Engineer: What surface does the minibinder cover on this FeoA family protein from Nostocales?

The target sequence: MFTPFSIIGCSLELLKPGEQGIVAFYQNENTKILDKIISIGIKIGTSITIEQQFPSLLVKVNNQTITINQKIARTIYVRIVES

The starting binder: SLEAELEGDIDEFVKRLGVAPAREVKRILKRALRRAMRAPIRELKKIRRAAIDDVLKLDLTARQRAQIAAALDYVLSRVKALKRAEGEEDDENN

Analyst: It covers the target's N-terminal loop, including Phe2 and Pro4, and a neighboring patch around Cys10, Leu14 and Ile80, bordered by the charged Glu13, Lys16, Glu19 and Arg74. Binder helices 1, 3 and 4 supply most of the contacts. These structures and all effects on binding are computed, so treat them as plausible estimates that nobody has measured.

Engineer: In binder helix 4, Ala66 rests against target Cys10. What does A66N do?

Analyst: It is predicted to diminish binding. The asparagine touches target Cys10 and Leu14 and hydrogen-bonds to the backbone of Gly9 and Ser11. Those bonds may not repay the cost of stripping water from a polar amide.

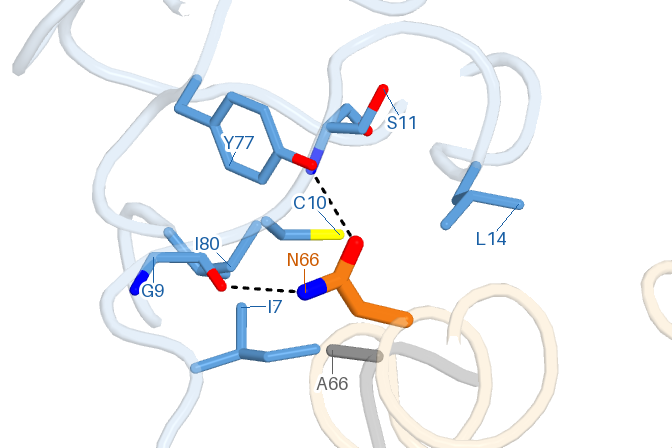
A66N near target Gly9, Cys10, Ser11 and Leu14, with the old side chain gray, the new one orange and target residues blue. Throughout, dashed lines are the polar contacts of just the one model drawn; the discussion ignores those that don't recur across predictions.

Engineer: Binder Arg49, in helix 3, forms a salt bridge with target Glu13. How does R49Q fare?

Analyst: Predicted affinity rises, and this candidate becomes the running best. Gln49 gives up the bridge and hydrogen-bonds to target Arg74. Binder Arg48 already pairs with Glu13 and lies near Arg74, so a neutral side chain probably relieves a crowd of positive charges.

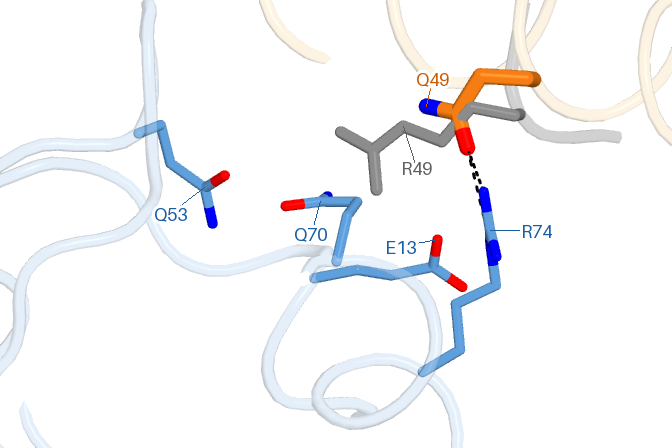
R49Q with target Glu13 and Arg74.

Engineer: With Gln49 carried forward, what about R16E? Binder Arg16, in helix 1, lies against target Phe5.

Analyst: That change is predicted to be harmful. Glutamate finds no lasting partner on the target. Arginine's long chain and flat, positive tip suit an aromatic ring, and losing that pairing is the likely cost.

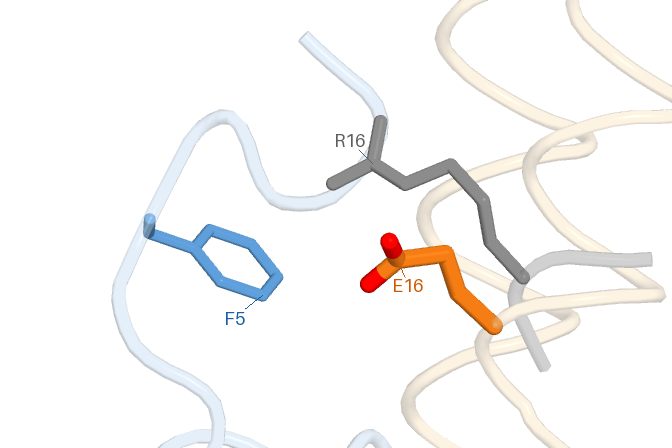
R16E beside target Phe5.

Engineer: Ala69 in binder helix 4 touches target Leu14. What happens with A69R?

Analyst: Predicted affinity falls sharply. Arginine keeps the Leu14 contact and both touches and hydrogen-bonds to target Tyr77, but binder Leu56 loses its backbone hydrogen bond to target Lys16. Fitting in such a long, charged residue may displace its neighbors.

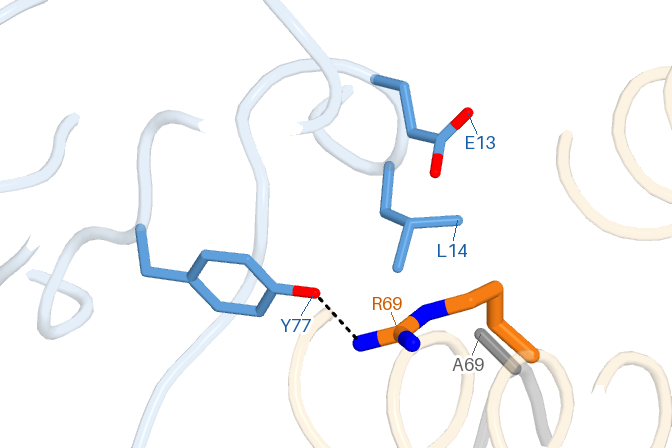
A69R among target Glu13, Leu14 and Tyr77.

Engineer: How does R16D do, replacing the arginine on target Phe5 with aspartate?

Analyst: It is predicted to diminish binding. Asp16 makes no stable contact. Binder Asp9 picks up target Met1, and binder Val75 reaches target Phe2, but these gains apparently cannot replace the packing on Phe5.

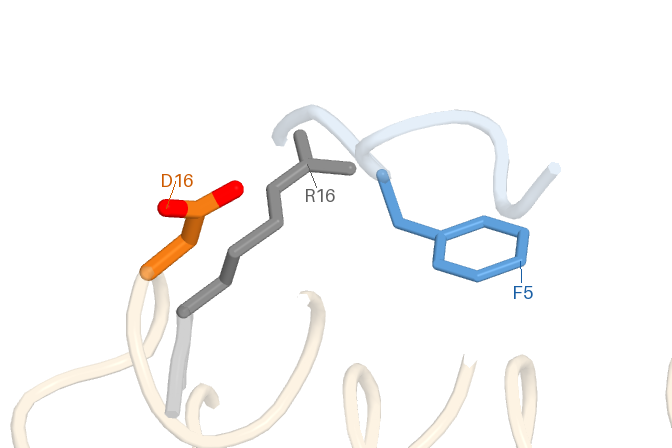
R16D beside target Phe5.

Engineer: And A69V, at the binder alanine next to target Leu14?

Analyst: This one is predicted to boost binding, so Val69 joins Gln49 in the running best. Its partner is still Leu14. Two extra methyl groups plausibly fill the space against that leucine more snugly, with no charge to bury.

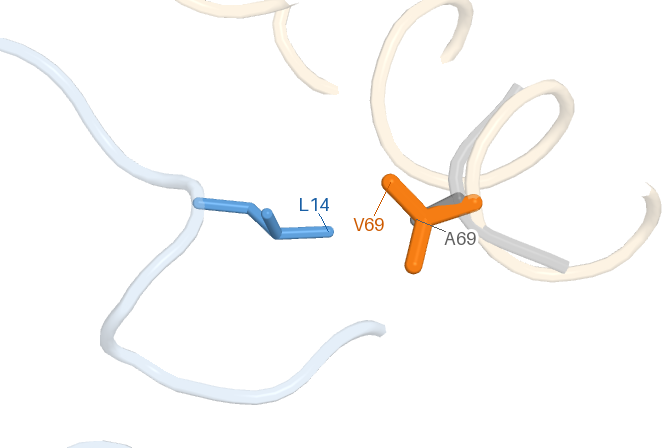
A69V next to target Leu14.

Engineer: Binder Gln49 hydrogen-bonds to target Arg74. With valine now at 69, what does the reversal Q49R do?

Analyst: Predicted affinity falls a long way. Arginine regains the salt bridge with target Glu13 and hydrogen-bonds to Gln70, but the bond to Arg74 is gone. Glutamine is favored in both backgrounds, which supports the idea that more positive charge is unwelcome here.

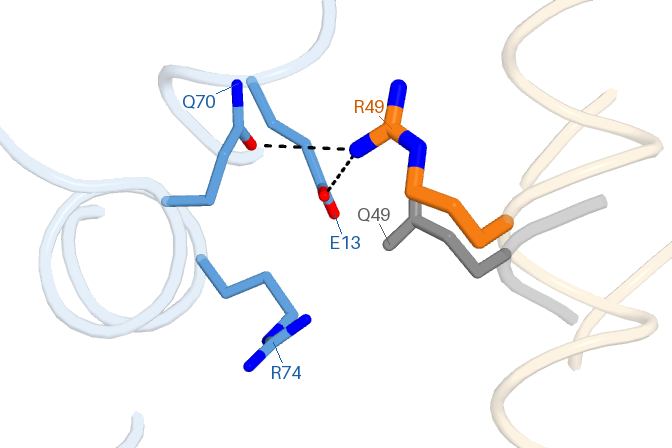
Q49R with target Glu13, Gln70 and Arg74.

Engineer: Arg63 in binder helix 4 hydrogen-bonds to the backbone of target Phe5 and Ile7. What about R63Q?

Analyst: It is predicted to be very harmful. Gln63 holds no lasting contact, and the bond between binder Gln49 and target Arg74 also disappears. Glutamine probably lacks the reach and the multiple donors with which arginine secures the loop's backbone.

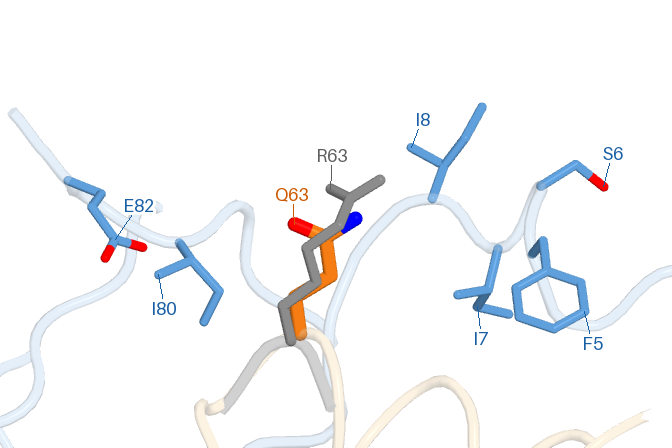
R63Q near target Phe5, Ser6 and Ile7.

Engineer: Binder Val69 sits against target Leu14. How does V69F compare?

Analyst: The change is predicted to diminish binding greatly. Phenylalanine still touches Leu14, so the contacts alone don't explain it. Taken with the arginine result, it suggests a space that accepts valine but not much more bulk.

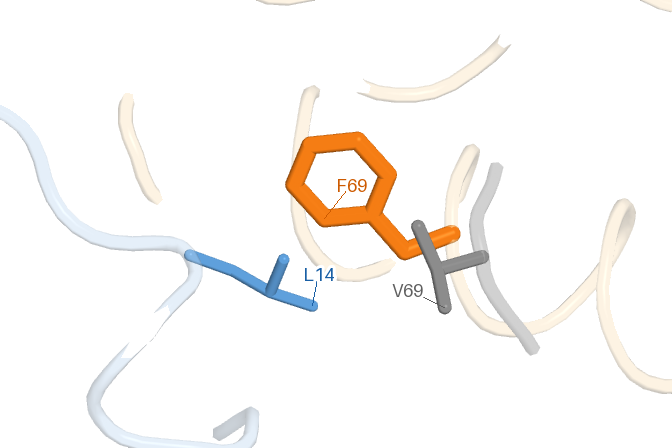
V69F next to target Leu14.

Engineer: Lys45 in binder helix 3 has no stable contact in the running best. What does K45E bring?

Analyst: Predicted affinity falls, even though Glu45 forms a salt bridge with target Arg74. The contacts leave that unexplained, although an exposed ion pair often earns little in competition with water.

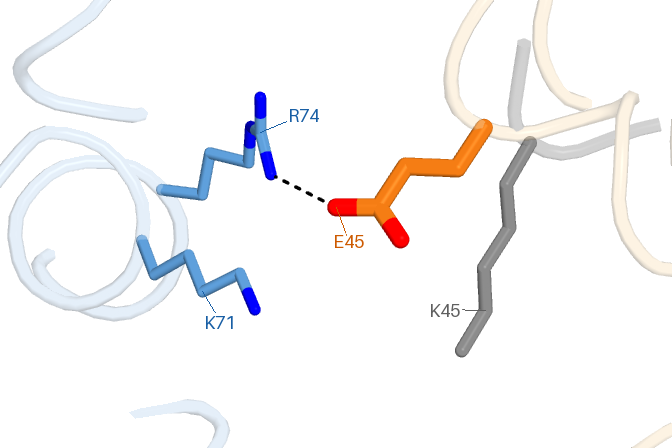
K45E near target Lys71 and Arg74.

Engineer: What about R16K, where the binder's arginine meets target Phe5?

Analyst: That is predicted to be very harmful. Lysine fails to settle on the target, and binder Arg63 loses its bond to the backbone of target Ile7. Positive charge alone is apparently insufficient, and arginine's flat guanidinium group may be what counts.

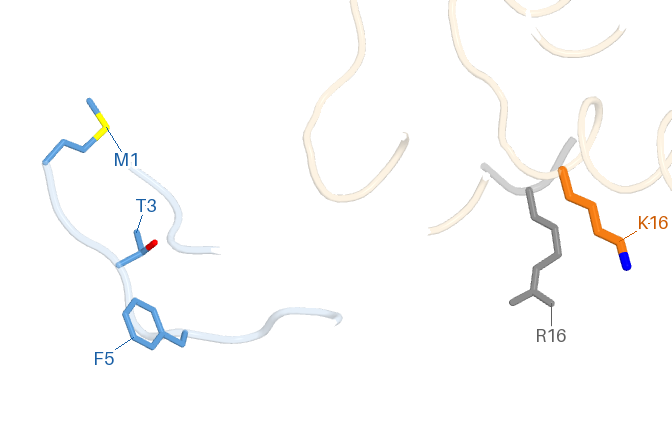
R16K with target Met1, Thr3 and Phe5.

Engineer: Glu12 in binder helix 1 makes no persistent contact with the target. Does E12R matter?

Analyst: It is predicted to diminish binding. Arg12 makes no persistent contact either, so the interface offers no explanation. Reversing the charge might disturb helix 1 itself, but that is speculation.

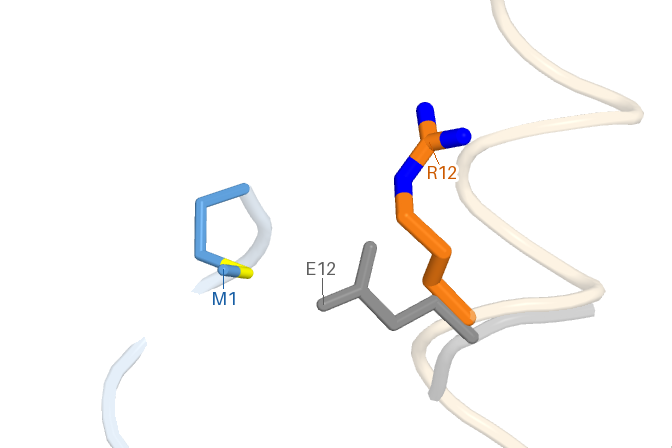
E12R near target Met1.

Engineer: Gln67 in binder helix 4 leans on target Phe5. What happens with Q67L?

Analyst: Predicted affinity falls. Leucine keeps the Phe5 contact, while binder Phe13 loses touch with target Pro4. The branched side chain may nudge the loop, so a more hydrophobic residue need not fit better beside a ring.

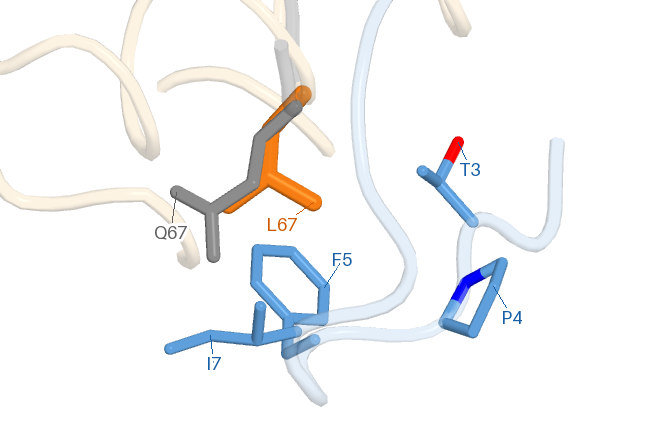
Q67L alongside target Pro4, Phe5 and Ile7.

Engineer: Phe13 in binder helix 1 contacts target Pro4 and Phe5. How does F13K fare?

Analyst: The change is predicted to be harmful. Lysine holds neither partner. Binder Arg16, Arg63 and Tyr74 also lose contacts with target Phe5, Ile7 and Phe2, respectively. The phenyl ring seems to position the loop for several other binder residues.

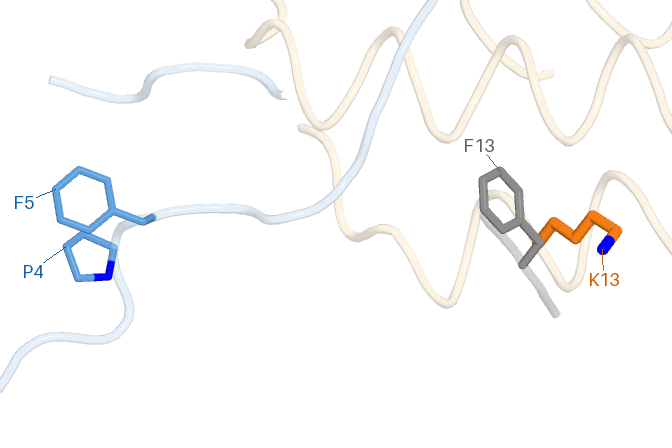
F13K with target Pro4 and Phe5.

Engineer: And F13Y, adding a hydroxyl to that ring beside target Pro4 and Phe5?

Analyst: Predicted affinity falls steeply. Tyrosine touches target Phe2 and Pro4 but no longer Phe5, and the bond from binder Arg63 to target Ile7 is lost. Both replacements put a polar group into a nonpolar cluster, which probably rearranges the loop.

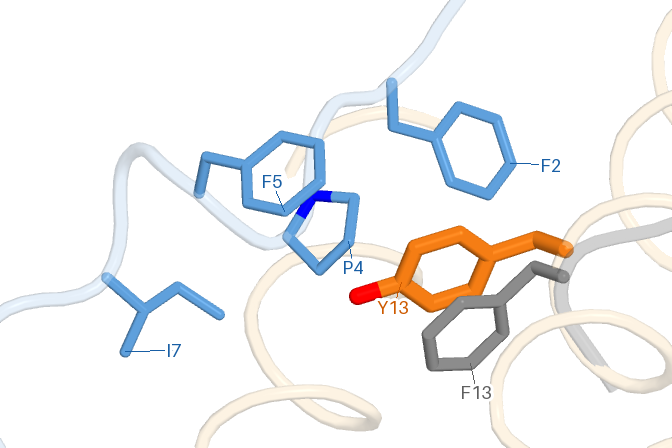
F13Y among target Phe2, Pro4, Phe5 and Ile7.

Engineer: Ala70 in binder helix 4 touches target Phe2 and Ile7. What does A70I do?

Analyst: It is predicted to diminish binding severely. Despite its size, isoleucine keeps no stable contact. Binder Phe13 also loses target Pro4, and binder Arg16 loses target Phe5. The extra bulk likely pushes the loop off a surface where alanine lets it lie close.

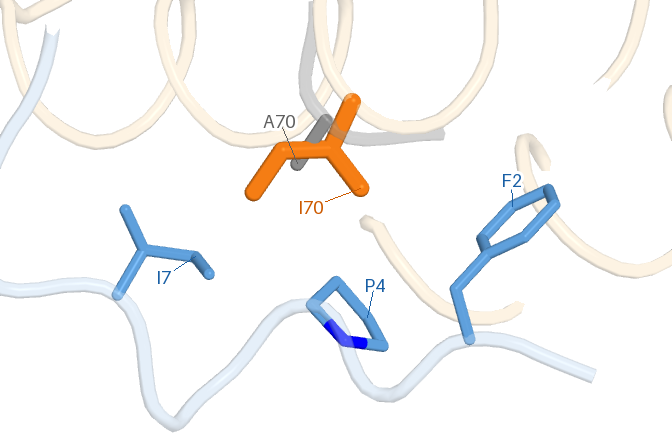
A70I with target Phe2, Pro4 and Ile7.

Engineer: How about R16N, putting a neutral amide in place of the arginine on target Phe5?

Analyst: It is predicted to be very harmful. Asn16 has no lasting partner, and binder Phe13 slips off target Pro4. Acidic, basic and neutral replacements all lose the Phe5 contact, which points to arginine's particular shape and reach.

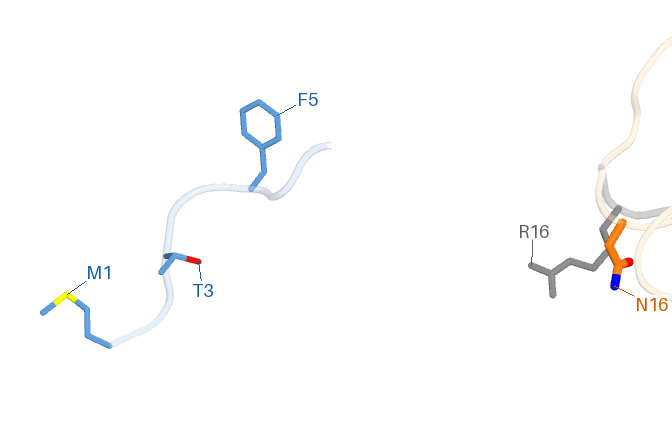
R16N with target Met1, Thr3 and Phe5.

Engineer: Ala62 in binder helix 4 rests on target Ile80. What is the effect of A62G?

Analyst: Predicted affinity falls markedly. Glycine only grazes target Glu19 and Ile80. Removing the methyl group probably leaves a gap, and glycine's flexibility may also loosen the helix.

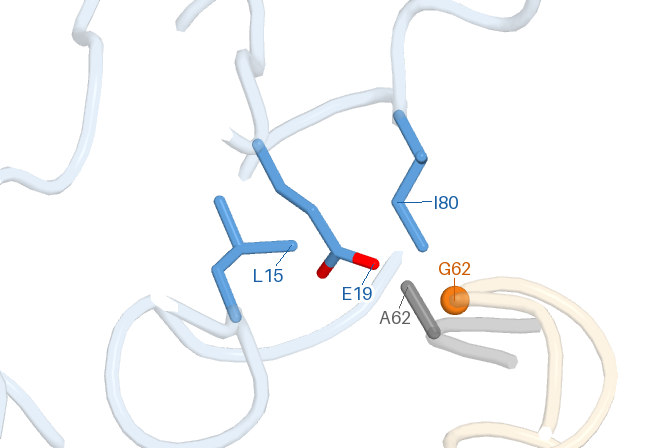
A62G near target Leu15, Glu19 and Ile80.

Engineer: Lys26 in binder helix 2 has no regular contact with the target. What about K26R?

Analyst: It is predicted to be harmless, with no clear gain, so the running best keeps lysine. Arg26 also stays off the target, as one might expect for a similar residue away from the interface. Binder Gln67 gains a hydrogen bond to the backbone of target Phe5, without evident benefit.

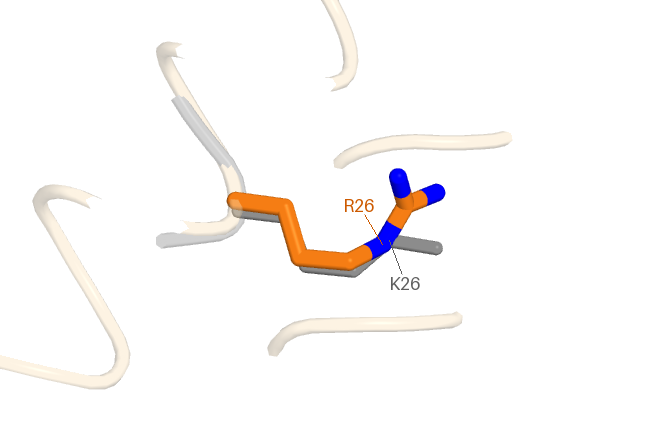
K26R, with no target residue close enough to be drawn.

Engineer: Which candidate is the best overall?

Analyst: The one carrying R49Q+A69V. It is predicted to bind far better than the starting design, and its interface is modelled with confidence.

Its sequence: SLEAELEGDIDEFVKRLGVAPAREVKRILKRALRRAMRAPIRELKKIRQAAIDDVLKLDLTARQRAQIVAALDYVLSRVKALKRAEGEEDDENN

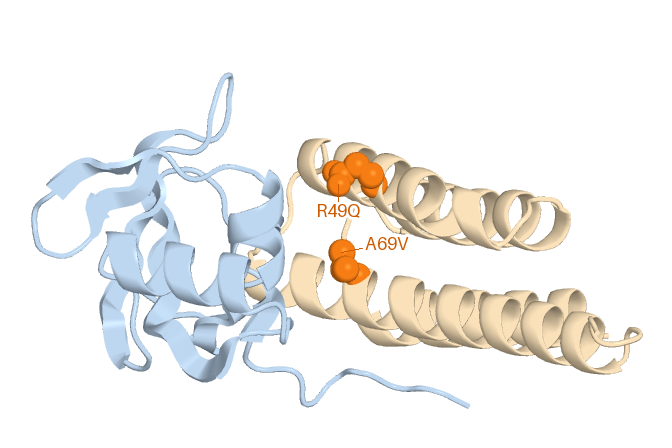
The whole final complex, with the target pale blue, the binder pale orange and the side chains that differ from the start shown as orange spheres.

Engineer: So what does this target want from a binder?

Analyst: The predictions favor a close fit to the target's N-terminal loop. That means a nonpolar phenylalanine at binder position 13 against target Pro4 and Phe5, arginine at 16 and glutamine at 67 against Phe5, arginine at 63 bonded to the loop's backbone, and a small alanine at 70.

On the neighboring patch, they favor compact nonpolar side chains: binder Ala62 on target Ile80, Ala66 on Cys10 and Val69 on Leu14. At the charged border, they prefer neutral glutamine at binder position 49, facing target Arg74. Binder Arg48, Ile52, Leu56 and Arg65 also hold modelled contacts with the target's stretch from Glu13 to Glu19, though no candidate tests them.

The predictions argue against large side chains at binder positions 69 and 70, polar groups at 13 and 66, glycine at 62 and swapping out the arginines at 16 and 63. They also disfavor arginine at 12 or 49 and glutamate at 45. A new salt bridge or hydrogen bond is not enough by itself, because several candidates gain one while predicted affinity falls.